Q: A lysine sits on a loop just past a largely hydrophobic strand of the target, a SpoVG family protein from candidate phyla bacteria. How does the starting nanobody meet this site?

Target: MISYISEIQIIPVKPKAGIIAFASFVLNKDLFLGSIAVVTRPTGGFRLLYPTHKSGTKNFSIYHPINKKCAQEIENVIIKKFEEVMTHDRYSCYDPS

Nanobody: QVQLQESGGGLVQAGGSLRLSCAASGTIVSINTMGWYRQAPGKEREFVAAIFWDGEAFYADSVKGRFTISRDNAKNTVYLQMNSLKPEDTAVYYCAVGLIGPNRRGVTLYWGQGTQVTVSS

Co-folded model of the target and the binder:
């Protein structure tokens, strides 16, 4: 069965700690996967961070892709959608610290 | 453990107006972004509008000039004023909120259950 990625949703956020949006999608029309962060790379471009659970001082993955091909496919489609959402009214970051 | 409750949907004639509300409750530290998506039958959920904690707003092209998003930070409530409604605006409207912790830990996105908006011709 080939992976199918659909219903990609992007929620823009004010940048904080490199995070600029949250994403979600449906895998194989069966499984909703959410709470994915879109993060800036230091070298330019974007990457995804999958959700974690904090227990004490450690973070544990809730879920993540288990191979590079799957991870890249998810990243490509989510970043494409993110760029579509953001191209119309991109604005400067605000830091209220 | 954030709960979202949308309200204000309903049936309206084309050219009319509706105001949607979404209140966030529960264990809330700080909400970076509040927003609205919509989903028409047989279509994917689409972005409508988002508003940041400082009041800056962001809109999909299809609703610019007709819809206005605002928020009340004291009540953790976001509003969507929808004017000049068209039959194409018929959809279930979903509230969404994004929380970001001090670092990447605890990255969380919450969705509401949706409120139906129907615009008759």
């Amino acid at each position: 069965m080939i992976s199918y990625i659909s219903e990609i949703q992007i929620i823009p956020v004010k940048p904080k700690a490199g995070i600029i949006a949250f994403a979600s999608f449906v895998l194989n029309k069966d499984l909703f996967l959410g709470s994915i962060a879109v993060v800036t790379r230091p070298t330019g471009g974007f990457r995804l961070l999958y959700p974690t659970h904090k227990s004490g001082t450690k973070n544990f993955s809730i879920y993540h892709p288990i191979n590079k091909k799957c991870a890249q496919e998810i990243e490509n489609v989510i970043i494409k959608k993110f760029e579509e959402v953001m191209t119309h009214d991109r604005y400067s970051c605000y830091d209220p610290s | 453990q954030v709960q979202l409750q949308e309200s204000g949907g309903g049936l309206v004639q084309a050219g009319g107006s509706l105001r949607l509300s979404c209140a966030a409750s529960g264990t809330i530290v700080s909400i970076n972004t509040m927003g609205w998506y919509r989903q028409a039958p047989g279509k994917e959920r689409e972005f409508v509008a988002a508003i940041f904690w400082d009041g800056e707003a962001f809109y999909a092209d299809s609703v610019k000039g007709r819809f206005t998003i605002s928020r009340d930070n004291a009540k953790n409530t976001v509003y969507l004023q929808m004017n000049s409604l068209k039959p194409e605006d018929t959809a279930v409207y979903y509230c969404a909120v994004g929380l970001i912790g001090p670092n990447r830990r605890g990255v969380t996105l919450y969705w509401g259950q949706g409120t139906q908006v129907t615009v008759s011709s």

A: The structures here are modeled, so every effect on binding is a prediction, not a measurement. Numbering runs sequentially along each chain, without an antibody scheme. The lysine, target K14, forms salt bridges with binder D54 and E56 in CDR2. Binder N32, T33 and Y37 hydrogen-bond to the target's backbone, while CDR3 covers target I11, V13, I19 and F22.

Q: What happens to the binder with F58M and L99E?

A: F58 rests against target M86 and D89, and L99 grazes target F22. The mutant underperforms in silico. It has no reliable pose, leaving the cause open.

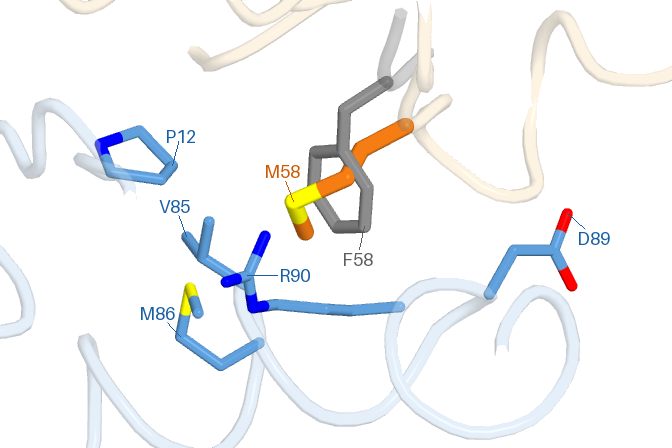
F58M near target M86 and D89, with the old side chain gray, the new one orange and target residues blue. Here and below, any dashes link polar atoms that lie close in one sampled model; the description keeps to bonds found in a majority of the models.

Q: And G101K with R104T, in CDR3?

A: G101 brushes target K16, and R104 lies against target I19. This pair comes out behind in the prediction, without a dependable placement. A lysine near target K16 might be repelled, but neither change is isolated.

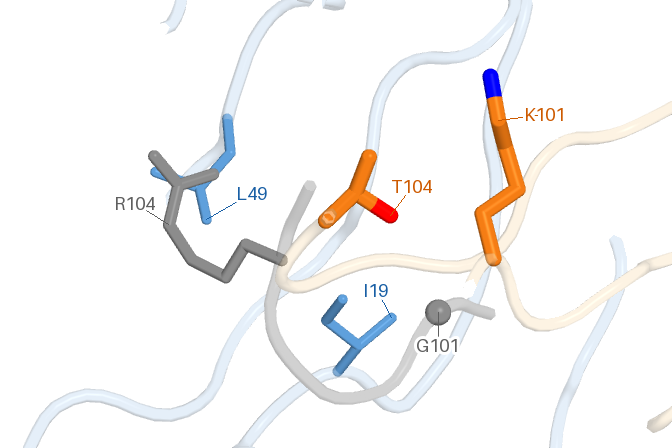
R104T and G101K laid onto the incumbent's pose, by target I19 and L49.

Q: What about F58W and I100L?

A: F58 contacts target M86 and D89, while I100 nestles among target V13, I19 and F22. The mutant underperforms in silico and docks uncertainly. Both positions stay hydrophobic, so shape may matter.

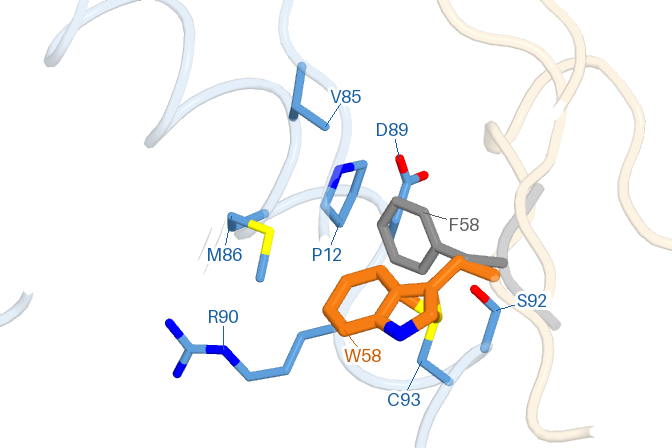
F58W beside target V85, M86 and D89.

Q: How do I100V and R104K fare?

A: Both original residues touch target I19, with I100 also reaching V13 and F22. In the prediction the mutant comes out behind, its pose unresolved. The shorter side chains may lack reach.

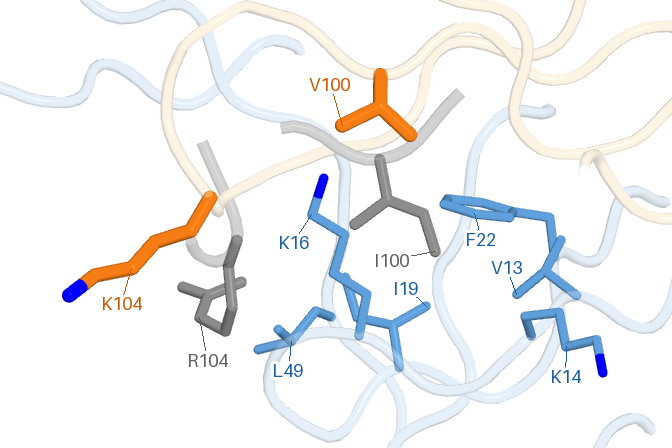
I100V and R104K with target V13, I19 and F22.

Q: What of G98L with L109S?

A: G98 skims target F22. L109, also in CDR3, covers target I11 and F22 and bonds through its backbone to S35. This mutant outperforms the start in silico and becomes the incumbent. The pose shifts: L98 now covers target I11 and F22, S109 only grazes I11, and binder V107 supplies the bond to S35. Moving the hydrophobic bulk along the loop may seat it better, though neither change alone earns the credit.

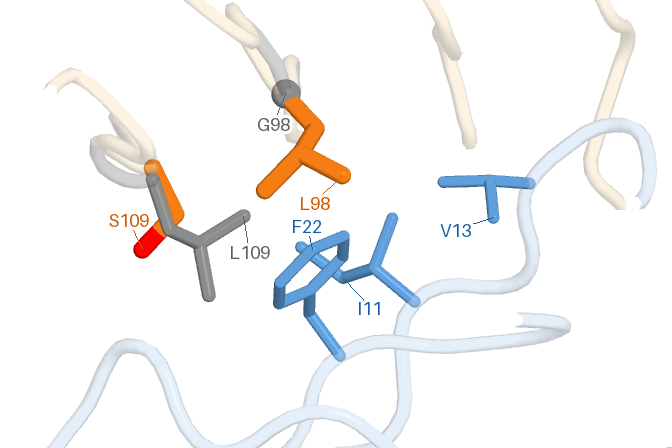
G98L and L109S by target I11 and F22, with the old binder laid onto the new pose.

Q: And Y59F with S109Y?

A: Y59 scarcely meets target D89, and S109 brushes target I11. The pair comes out far behind in the prediction, with no trustworthy pose. Tyrosine might crowd binder L98.

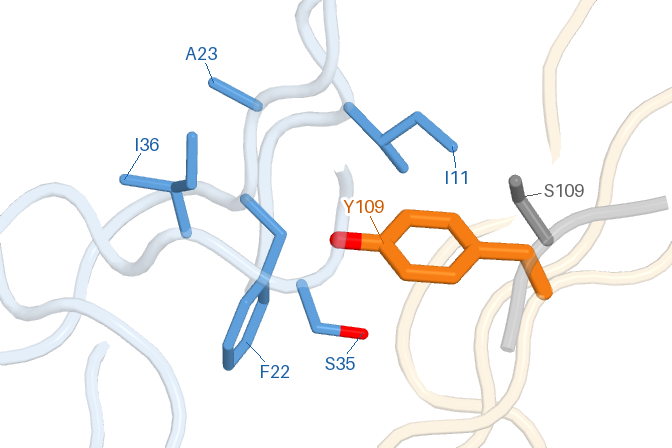
S109Y near target I11, F22 and S35.

Q: What do W53D and L98A do?

A: W53, in CDR2, brushes target K14, and L98 sits on target I11 and F22. The mutant comes out ahead in the prediction, and both changes stay. In a shifted pose, A98 keeps F22, and binder N32 regains a bond to K14's backbone, although binder E56 loses its salt bridge. D53 only grazes K14, so charge attraction is a tentative explanation, as is a better fit for alanine.

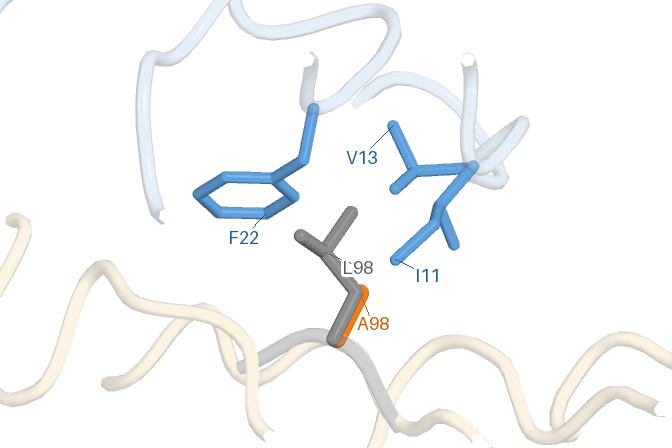
L98A by target I11 and F22, with the old binder laid onto the new pose.

Q: How about T33L and R105Q?

A: T33, in CDR1, touches target I11 and P12 and bonds to P12's backbone. R105 skims target K54. In silico the mutant underperforms badly and lacks a reliable pose. Leucine has no hydroxyl to offer that backbone, which may contribute.

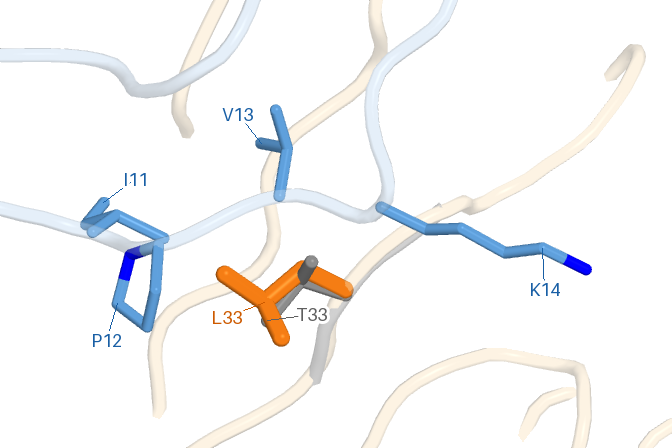
T33L laid onto the incumbent's pose, beside target I11 and P12.

Q: And A50L alone?

A: A50, in CDR2, touches target P12. The mutant outperforms the incumbent in silico and replaces it. L50 meets the same proline, perhaps covering its ring more fully, though binder N32 and T33 lose some packing.

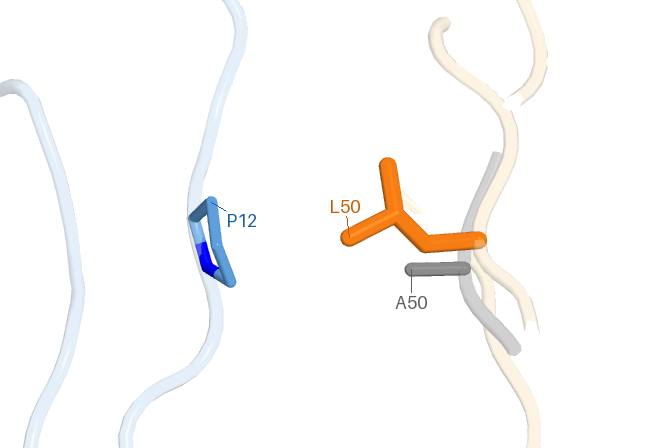
A50L next to target P12.

Q: What about D54W with R104W?

A: D54 forms a salt bridge with target K14. R104 contacts target A17 and I19 and bonds to A17's backbone. This mutant comes out far behind in the prediction, with no settled pose. Losing either charge, or adding two bulky rings, could be responsible.

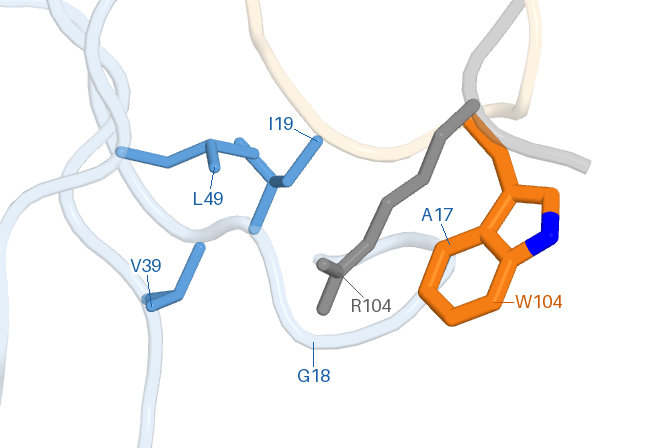
R104W laid onto the incumbent's pose, near target A17 and I19.

Q: And D54F by itself?

A: D54 lies against target K14 and pairs with its charge. The mutant underperforms heavily in silico and cannot be placed confidently. An aromatic here is enough for a large loss, plausibly because it removes the salt bridge.

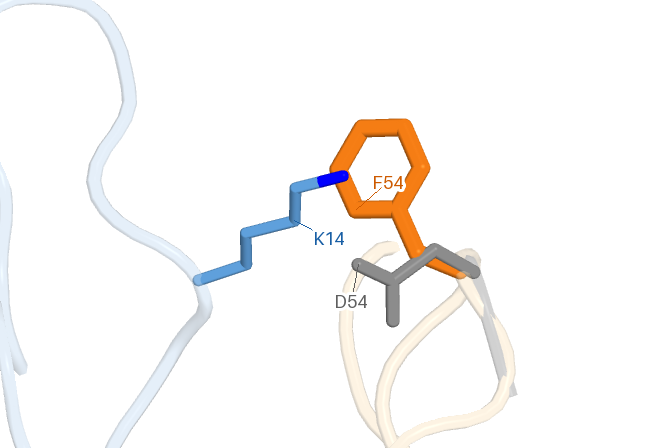
D54F laid onto the incumbent's pose, by target K14.

Q: What does T33S do?

A: T33 bonds to target P12's backbone and touches V13. The prediction comes out about level, so the incumbent stays. S33 keeps the bond without the packing, suggesting that the hydroxyl matters more than the methyl. Elsewhere, binder N32 picks up target V13, and binder D53 loses a salt bridge to target K14.

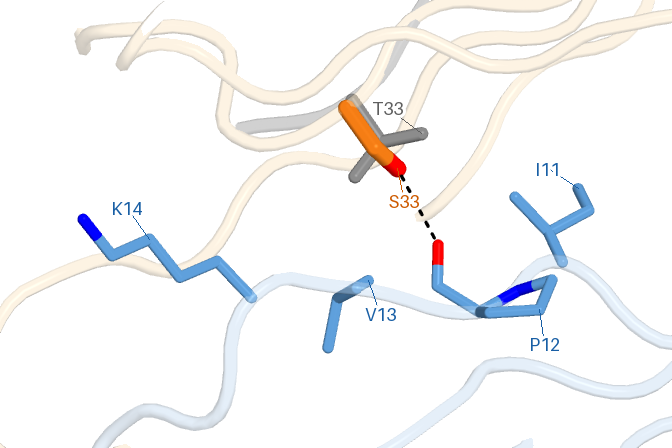
T33S alongside target P12 and V13.

Q: How do F52L and S109N fare?

A: F52, in CDR2, contacts target V13, K14 and Y94. S109 now rests on target F22, its backbone bonded to S35. The mutant underperforms in silico. It adopts a different pose, with L52 on target P12 and N109 bonding to target Q9 and touching F32. Either lost set of contacts may have steadied the earlier arrangement.

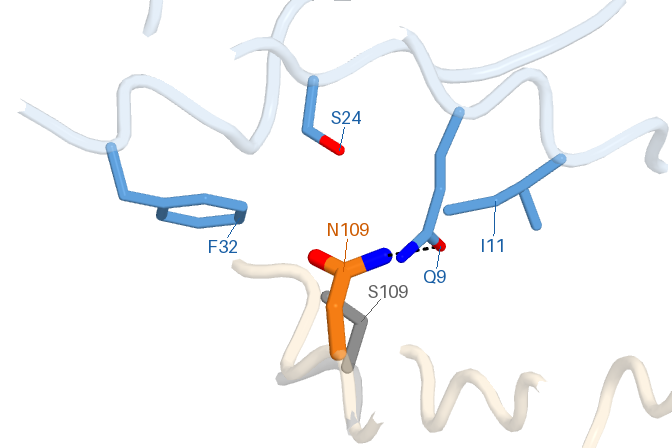
S109N by target Q9 and F32, with the old binder laid onto the new pose.

Q: And F52P with R104Y?

A: F52 lies on target V13, K14 and Y94, and R104 on target A17 and I19. In the prediction this pair comes out far behind, its placement uncertain. Proline might distort CDR2, but the tyrosine could also contribute.

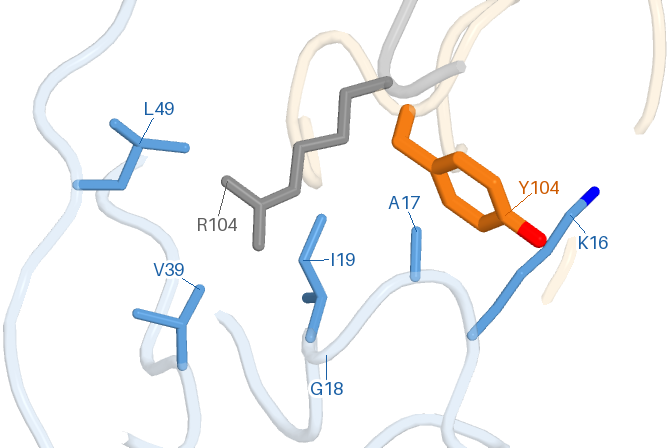
R104Y laid onto the incumbent's pose, near target A17, I19 and L49.

Q: What happens with S109D?

A: S109 touches target F22 and bonds to S35. The mutant underperforms by a wide margin in silico. Yet D109 contacts target I11 and F22 and hydrogen-bonds to S35, so its own contacts do not explain the result. Burying a charge may be costly, and binder A96 and W111 lose contact with target I11 and F32, respectively.

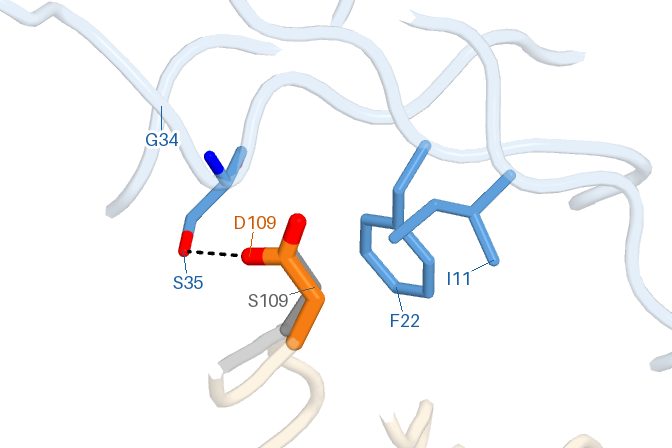
S109D among target I11, F22 and S35.

Q: And T33I with I100M?

A: T33 bonds to target P12's backbone and touches V13. I100 sits among target V13, K16, I19 and F22, its backbone bonded to K16. The mutant comes out far behind in the prediction and has no dependable pose. Isoleucine lacks threonine's hydroxyl, and methionine may fit the hydrophobic patch poorly, but their effects cannot be separated.

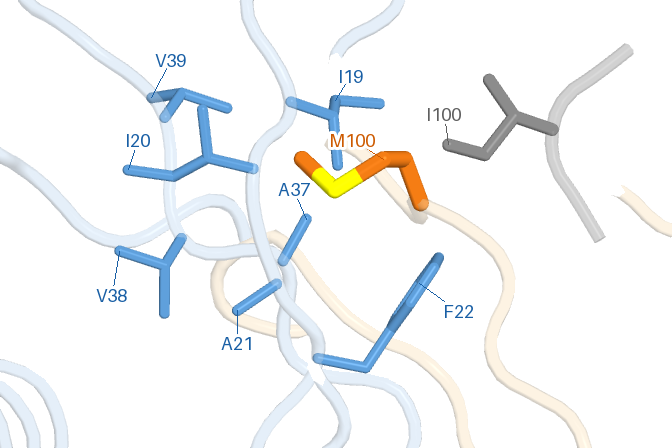
I100M laid onto the incumbent's pose, near target I19 and F22.

Q: What about L50A with T108R?

A: L50 rests on target P12, and T108, in CDR3, bonds to target S35. The mutant comes out ahead in the prediction and becomes the incumbent. R108 bonds to the backbone of target T52, and binder T33 and F52 close on P12, which A50 only grazes. Since L50A undoes A50L, T108R alone separates this design from the earlier, lower-ranked incumbent with A50. Arginine's reach therefore probably helps.

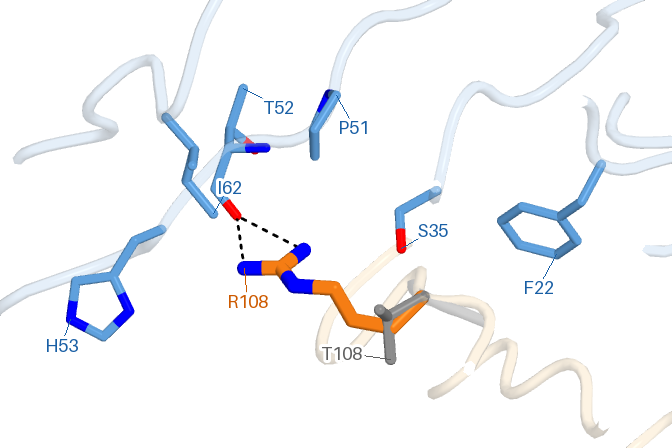
T108R near target S35 and T52.

Q: Which design is best overall?

A: The T108R mutant, which also carries W53D, G98A and L109S, far outperforms the start in silico.

Its sequence: QVQLQESGGGLVQAGGSLRLSCAASGTIVSINTMGWYRQAPGKEREFVAAIFDDGEAFYADSVKGRFTISRDNAKNTVYLQMNSLKPEDTAVYYCAVALIGPNRRGVRSYWGQGTQVTVSS

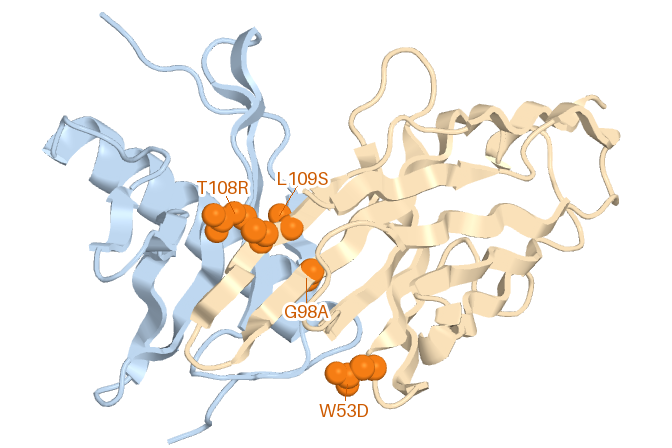
The whole final complex, target pale blue and binder pale orange, with side chains that differ from the start as orange spheres.

Q: What does this target want from a binder?

A: The predictions favor hydrogen bonds to the target's backbone from I10 to K14, supplied by binder N32, Y37 and a small hydroxyl side chain at position 33. They favor aspartates at binder 53 and 54 beside target K14, with F52 packed alongside. In CDR3, isoleucine at 100 suits the hydrophobic patch of target V13, I19 and F22, while small residues at 98 and 109 rest on F22. Arginines at binder 104 and 108 reach the backbones of target A17 and T52.

The clearest things to avoid in the binder are an aromatic at 54 and aspartate at 109, each enough for a large predicted loss. Hydrophobic residues at 33 and replacements for F52, I100 or R104 also look unfavorable, though that evidence comes only from paired changes.